Interviewer: Which surface of the target does the binder cover?

Designer: Mainly a helix and the neighbouring strand of a DUF4286 family protein from Lewinella sp. W8, along with part of its N-terminal stretch. All structures here are modelled, so every effect on binding is a prediction, not a measurement.

Interviewer: The target sequence is: MSCLILWGKEPTIVGKLSNVRNKPLRMILYEVTVTVTEPQLEEKWLHWMKTVHIPDLLKTGLISSFDVKRLLEVDTLTYCFTYHFPDLRSYEAYREQHAPRLQQDTLDNFPNQLRASRRLFELM

The starting binder, a 64-residue minibinder, is: MSGLSKEEQRRVFEEFLREGKEAKSRGERERIAALLQEFIAKMDSEVFRELMEEHGDDFYELFQ

A model of the two together, with the target as the first chain:
């Protein structure tokens, strides 16, 4: 709330008090699963993800939230980045206006060093 | 952001992070994170990138 005073923005009602989770929301989850092919690359890649790539995605203004998970009980170095879009149109704008450049940035920085797969979900 | 200087934007961002660290509940932290994301979309890109280099760990902690 004090940040809203400094920023002057009206409060956004989010959270458990309003039972917002029970409203029909059509969020889109864009899941990118990434395997790092060589262990020595992990630290450099994660640093780049945290300081450059994820910030670039957030700056598009199209993503409402995200999570990052490391896959356990496997022999690979595999991470799952799930970006939350408020609706399908927001995801489509991301795909059309931003995704090619952002994916190219990854290829430019880590050529042949990552394997990635992508899934798209609608949250029911 | 047409009303905020780069230095003012830095102070607002840092205040969001401080409030997130001081949040007393998960719900409060999630609310702070959502508001920060709305602010980020409007921030100067260079200022945001510099803040992520300086405060990245605190930023990501807010989303846990």
């Amino acid at each position: 709330m004090s940040c809203l005073i400094l920023w002057g923005k009206e409060p956004t009602i989010v959270g458990k008090l309003s039972n917002v989770r029970n409203k029909p929301l059509r969020m889109i989850l864009y899941e990118v699963t990434v395997t790092v092919t060589e262990p020595q690359l992990e630290e450099k890649w994660l640093h780049w993800m945290k300081t450059v790539h994820i910030p670039d995605l957030l700056k598009t203004g199209l993503i409402s939230s995200f999570d990052v998970k490391r896959l356990l009980e496997v022999d690979t170095l595999t991470y799952c980045f799930t970006y939350h879009f408020p609706d399908l149109r927001s995801y489509e704008a991301y795909r059309e206006q931003h995704a090619p450049r952002l994916q190219q940035d990854t290829l430019d920085n880590f050529p042949n060093q990552l394997r990635a797969s992508r899934r798209l979900f609608e949250l029911m | 952001m047409s009303g905020l200087s780069k230095e003012e934007q830095r102070r607002v961002f840092e205040e969001f992070l401080r409030e997130g660290k001081e949040a007393k509940s998960r719900g409060e932290r999630e609310r702070i994170a959502a508001l920060l994301q709305e602010f980020i979309a409007k921030m100067d890109s260079e200022v945001f990138r510099e803040l992520m280099e300086e405060h990245g760990d605190d930023f990501y902690e807010l989303f846990q």

Could p.Val12Leu/p.Met43Glu boost its affinity?

Designer: No, predicted binding stays about level. In the binder's first helix, Leu12 rests against target Trp7, which valine only grazed. Loop residue 43 loses its backbone hydrogen bond to target Lys59, as does binder Ala41. Gains and losses may cancel, and the starting design remains the parent sequence.

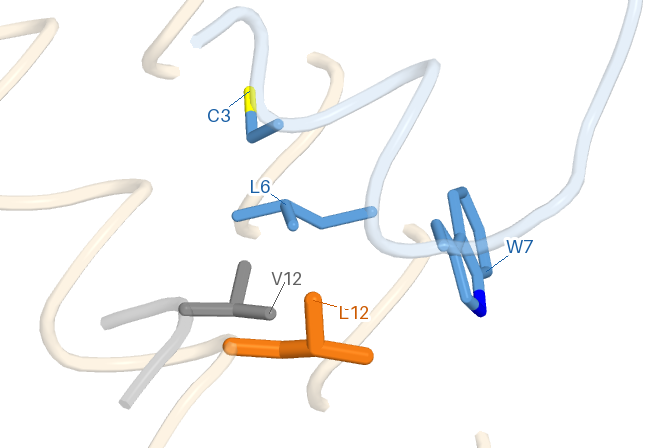
Close-up of p.Val12Leu near target Cys3, Leu6 and Trp7, with the old side chain gray, the new one orange and target residues blue. Dashes in these pictures mark polar contacts in a single prediction; the discussion ignores those that don't recur across predictions.

Interviewer: Is p.Met52Tyr a gain or a loss?

Designer: A large predicted loss. Met52, in the binder's third helix, lies against target Pro55. Tyrosine also reaches target Leu58, but binder Phe59 loses target Phe66, and binder Tyr60 loses its hydrogen bond to the backbone of target Lys50. The rigid ring probably disturbs its neighbours' fit.

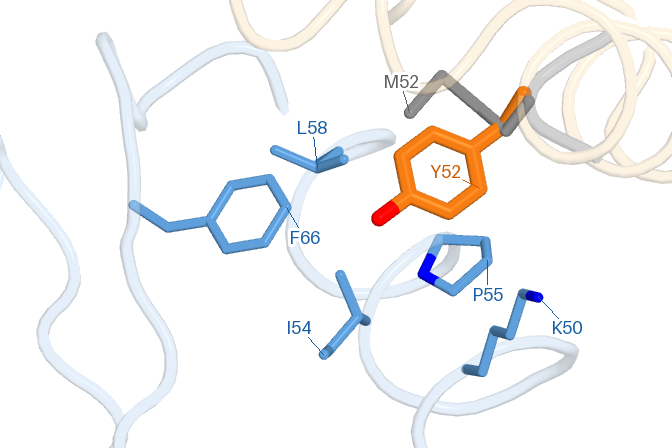
Close-up of p.Met52Tyr near target Pro55 and Leu58, with the old binder laid onto the new pose.

Interviewer: Is p.Glu15Ile/p.Phe39Ala favourable?

Designer: No, it is predicted to be unfavourable. Glu15 in the first helix touched target Cys3, and Phe39 in the second touched target Trp7. Neither replacement keeps a steady contact, and the binder shifts. Either mutation could be responsible.

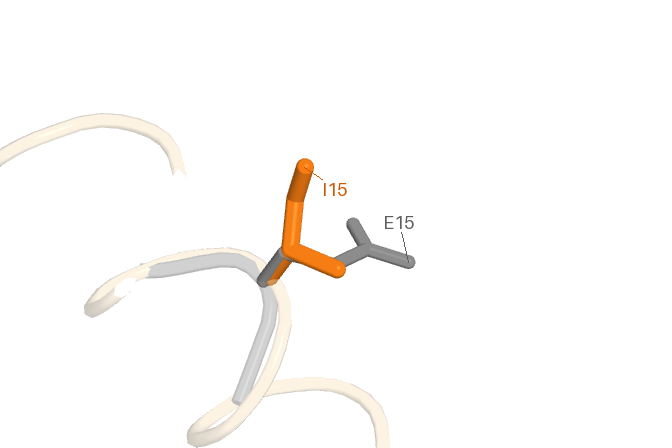
Close-up of p.Glu15Ile, with the old binder laid onto the new pose and no target residue near enough to draw.

Interviewer: How does p.Ile40Lys/p.Tyr60Asp affect the bound state?

Designer: It is strongly destabilised in the prediction, with no reliable placement of the binder. Ile40, in the second helix, lay against target Lys59, so lysine there could bring like charges together. Tyr60, in the third, covered target Lys50, Ile54 and Phe66, a largely greasy surface that a short, charged aspartate would suit poorly.

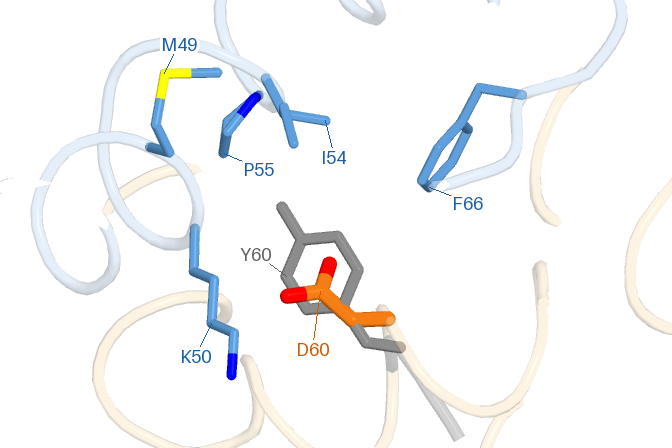
Close-up of p.Tyr60Asp near target Lys50, Ile54 and Phe66, with the variant laid onto the earlier design's pose.

Interviewer: Up, down or flat after p.Glu38Asn/p.Tyr60Asp?

Designer: Predicted binding is far down, and again the binder finds no convincing position. Glu38, in the second helix, only brushed target Lys9. That makes the mutation shared with the previous design, p.Tyr60Asp, the likelier cause, although neither design isolates it.

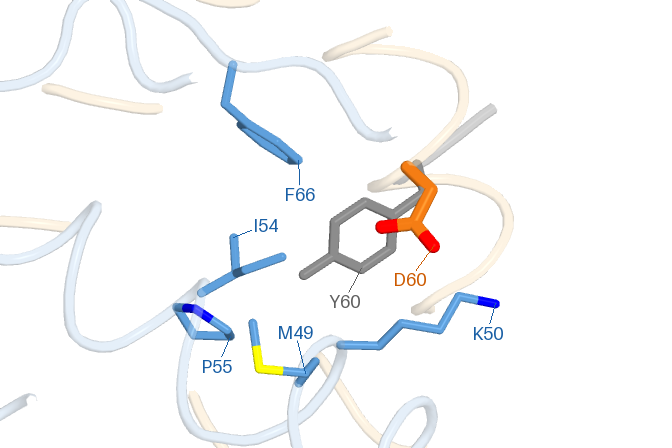
Close-up of p.Tyr60Asp near target Lys50, Ile54 and Phe66.

Interviewer: Could p.Phe48Arg strengthen binding?

Designer: No, it is expected to weaken it greatly. Phe48, in the third helix, sits on target Pro55. Arginine forms a salt bridge with target Asp56 but brings its positive charge near target Lys59. The binder moves, and its residues 40 and 41 lose their backbone hydrogen bonds to that lysine. The salt bridge apparently cannot pay for the repulsion and lost nonpolar contact.

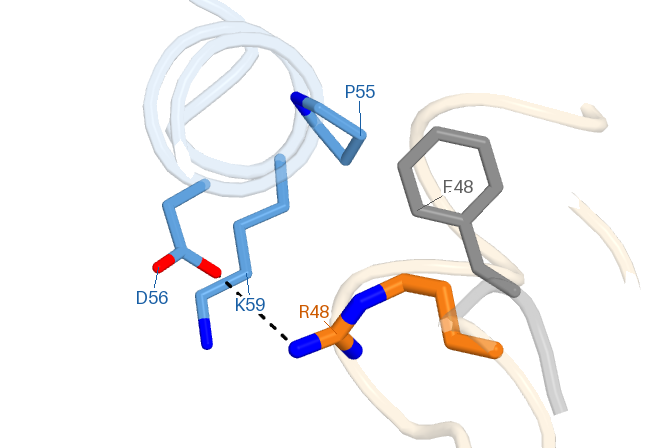
Close-up of p.Phe48Arg near target Pro55, Asp56 and Lys59.

Interviewer: Gain or loss for p.Phe39Leu/p.Tyr60Gln?

Designer: A loss, by the prediction. Leu39 makes no steady contact with target Trp7. Gln60 still touches target Phe66 but gives up the tyrosine's contacts with target Lys50 and Ile54, and the binder shifts. With two anchors changed, this design cannot apportion the cost.

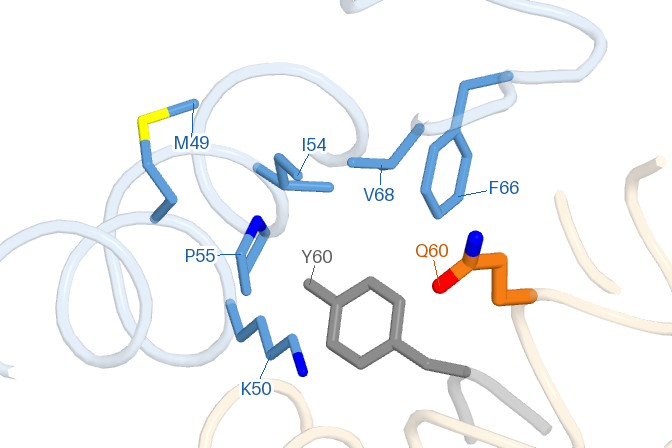
Close-up of p.Tyr60Gln near target Lys50, Ile54 and Phe66.

Interviewer: Would you call p.Arg49Glu favourable?

Designer: No, it is computed to be highly unfavourable. From the third helix, Arg49 touches target Val52 and forms a salt bridge with target Asp56. Glutamate hardly reaches the valine and carries the same charge as the aspartate, which plausibly explains the drop. Backbone hydrogen bonds from binder residues 40 and 41 to target Lys59 also disappear.

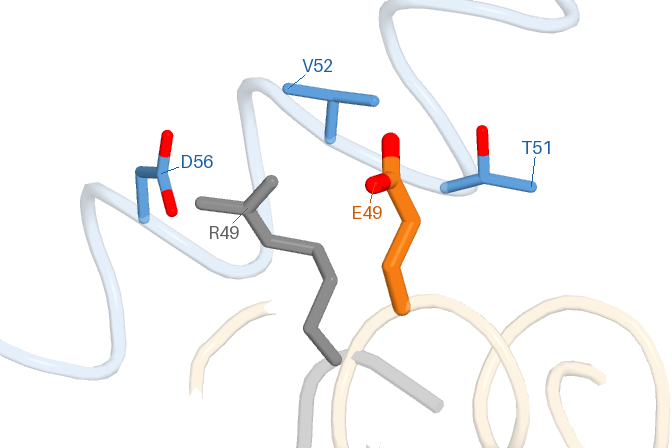
Close-up of p.Arg49Glu near target Thr51, Val52 and Asp56.

Interviewer: What is the impact of p.Phe39Trp on the bound state?

Designer: Its modelled stability is essentially unaltered, and the parent sequence stays. The binder shifts, and Trp39 lacks the steady contact phenylalanine had with target Trp7. That contact therefore seems dispensable, at least while a large aromatic residue fills the position.

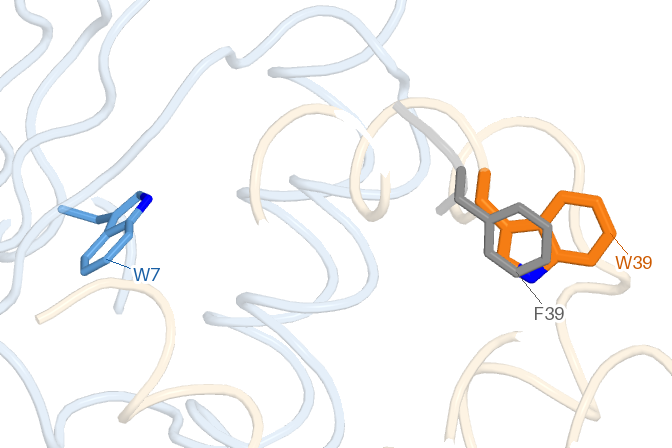
Close-up of p.Phe39Trp near target Trp7.

Interviewer: Up, down or flat with p.Tyr60Gln alone?

Designer: Down, as predicted here. Glutamine again keeps only target Phe66, losing Ile54 and both the packing and the hydrogen bond at Lys50. This isolates position 60. Tyrosine probably suits it because the ring covers nonpolar surface while the hydroxyl can reach the target's backbone.

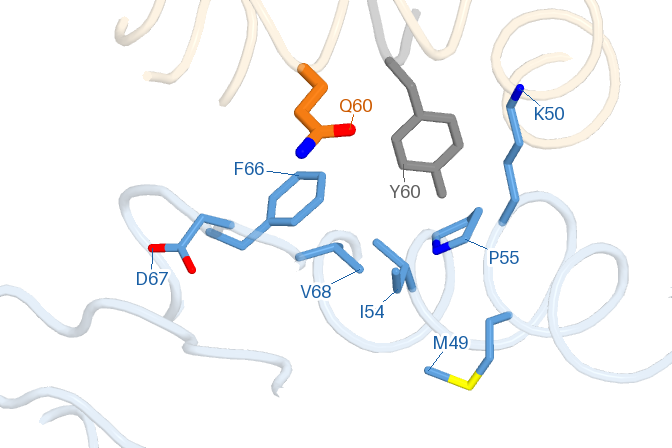
Close-up of p.Tyr60Gln near target Lys50, Ile54 and Phe66.

Interviewer: Could p.Ala41His/p.Arg49Asn raise affinity?

Designer: No, predicted affinity falls sharply. At the end of the second helix, Ala41 offered a backbone hydrogen bond to target Lys59. Histidine bonds to the backbone of target Lys59 and Thr60 and touches Gly61. Asn49, however, only skims the target helix and has no salt bridge to Asp56. That loss fits the glutamate result, though the histidine may contribute.

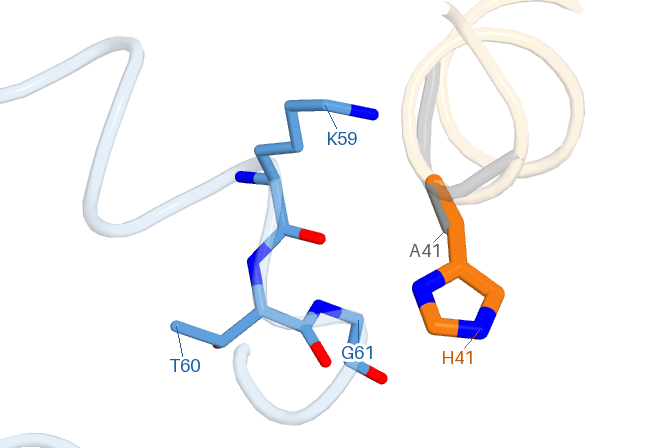
Close-up of p.Ala41His near target Lys59, Thr60 and Gly61, with the old binder laid onto the new pose.

Interviewer: Is p.Glu38Ile/p.Phe39Tyr a gain or a loss?

Designer: The prediction is a loss. The faint contact with target Lys9 and the packing on target Trp7 both go, and in the shifted complex binder Phe59 leaves target Phe66. Since Trp39 lost Trp7 without penalty, that contact alone is an incomplete explanation.

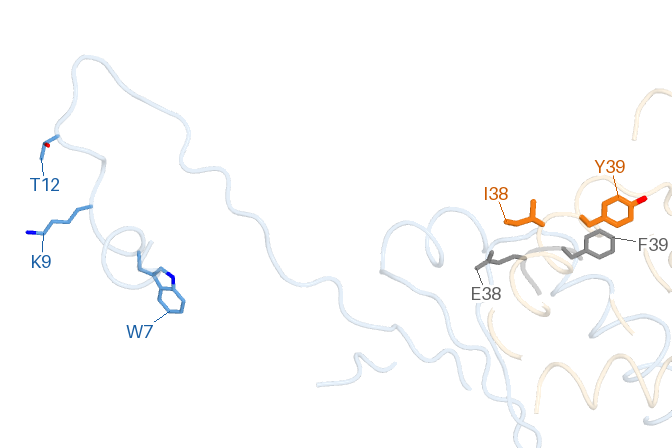
Close-up of p.Glu38Ile/p.Phe39Tyr near target Trp7, Lys9 and Thr12.

Interviewer: Is p.Met52Ser a favourable change?

Designer: Yes, the prediction is favourable. Serine keeps the contact with target Pro55 and adds a hydrogen bond to the backbone of target Thr51. The binder resettles: its Phe59 reaches Pro55, and its Gln37 trades a backbone bond at target Ser64 for ones at Leu58 and Ile63, while its residues 40 and 41 lose theirs to Lys59. A small side chain may allow a fit that tyrosine obstructs. This design becomes the parent sequence.

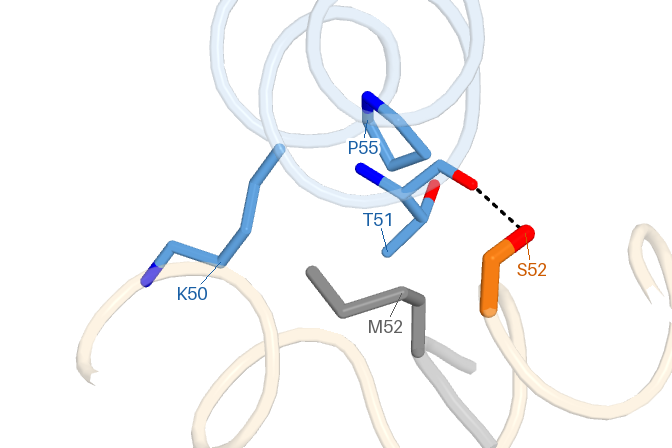
Close-up of p.Met52Ser near target Lys50, Thr51 and Pro55.

Interviewer: On that parent, what does p.Ile40Thr/p.Phe48Asp do to the bound state?

Designer: It is predicted to be severely destabilised, leaving no trustworthy arrangement. Binder Ile40 and Phe48 both lay against target Lys59, and Phe48 also covered Pro55. Both replacements are smaller and more polar, and aspartate might also repel target Asp56. Their effects cannot be separated.

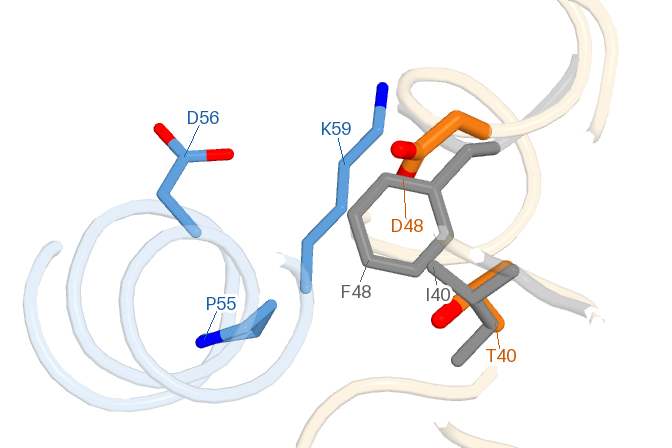
Close-up of p.Ile40Thr/p.Phe48Asp near target Pro55, Asp56 and Lys59, with the variant laid onto the earlier design's pose.

Interviewer: Up, down or flat after p.Gln37Met/p.Asp57Met?

Designer: Far down in the model. In the second helix, Met37 replaces hydrogen bonds to target Leu58 and Ile63 with packing on them. In the third, Met57 gives up a salt bridge to target Lys50 and makes no steady contact. The binder shifts, regaining backbone bonds to target Lys59 but losing the one from Ser52 to target Thr51. The missing salt bridge is a plausible cause, but it is not isolated.

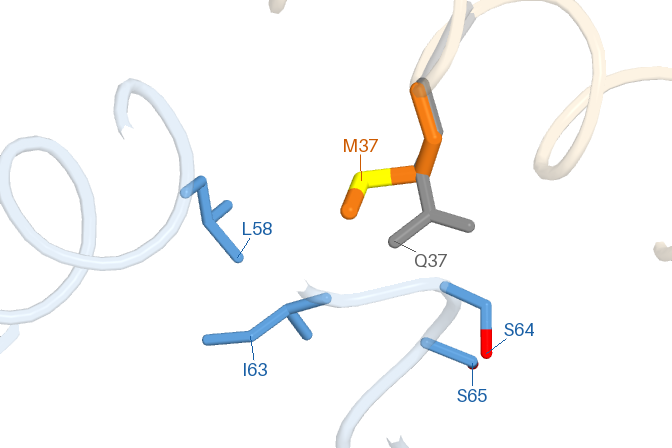
Close-up of p.Gln37Met near target Leu58, Ile63 and Ser64, with the old binder laid onto the new pose.

Interviewer: Could p.Gly3Lys/p.Gln37Leu boost binding?

Designer: Yes, it is predicted to. Position 3, in the binder's opening loop, has no steady target contact before or after. Leu37 exchanges glutamine's hydrogen bonds for packing on target Leu58 and Ser64. Binder Ile40 and Met43 gain backbone bonds to target Lys59, although binder Phe63 loses one to target Phe66. Leucine is the more obvious contributor, but the mutations come together, and both enter the parent sequence.

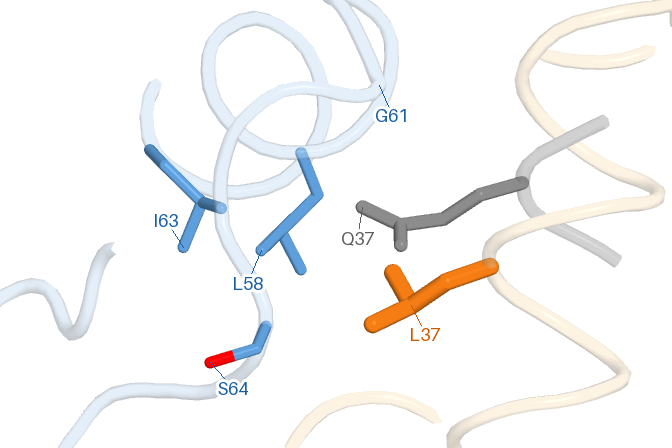
Close-up of p.Gln37Leu near target Leu58, Gly61, Ile63 and Ser64.

Interviewer: Gain or loss for p.Phe48Leu/p.Ser52Met?

Designer: A predicted gain, and both are kept. Leu48 preserves the contacts with target Pro55 and Lys59. The restored Met52 packs on target Thr51 and Pro55, giving up serine's hydrogen bond. Binder Ser45 now touches target Lys59, and binder Glu53 bonds to target His47, while binder Phe59 leaves Pro55. Serine beat methionine earlier, so the preference at 52 may depend on its surroundings, or Leu48 may supply the gain.

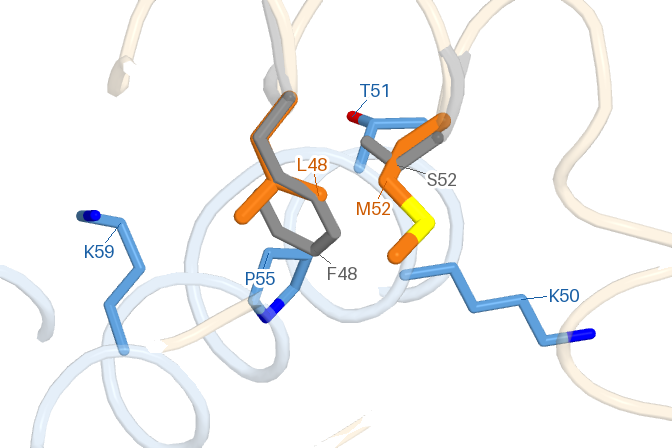
Close-up of p.Phe48Leu/p.Ser52Met near target Thr51, Pro55 and Lys59, with the old binder laid onto the new pose.

Interviewer: Which design is best overall?

Designer: That one. It differs from the start by p.Gly3Lys/p.Gln37Leu/p.Phe48Leu, its interface is confidently modelled, and its predicted binding is far better.

Its sequence is: MSKLSKEEQRRVFEEFLREGKEAKSRGERERIAALLLEFIAKMDSEVLRELMEEHGDDFYELFQ

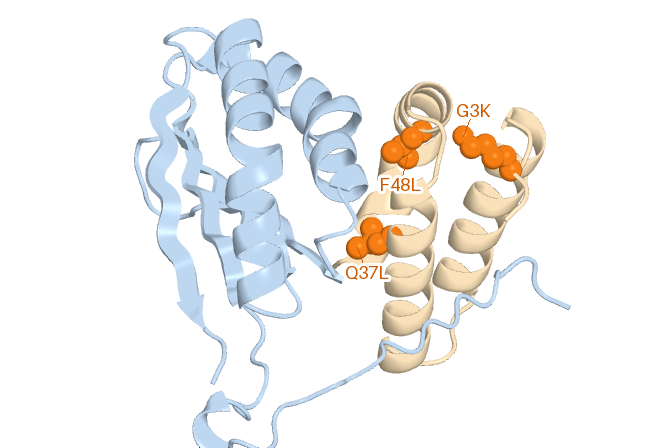
The whole final complex, with the target pale blue, the binder pale orange and side chains that differ from the start as orange spheres.

Interviewer: What does this target want from a binder?

Designer: The predictions favour nonpolar cover along the target's Thr51, Ile54, Pro55, Leu58 and Phe66, edged with hydrogen bonds. On the binder, that means tyrosine at 60, with Phe59 and Phe63 beside it on target Phe66, and leucine or phenylalanine at 48 over target Pro55. Position 52 accommodates serine or methionine, depending on context. Leu37 and Ile40 cover target Leu58, the binder's backbone at 40 and 43 holds target Lys59, and binder Glu53 bonds to target His47.

The predictions also favour keeping binder Arg49 and, less certainly, Asp57, although neither salt bridge is among the final design's listed contacts. They argue against charge at 48, glutamate at 49, tyrosine at 52, and glutamine or aspartate at 60. An added contact seems to help little if it dislodges those around it.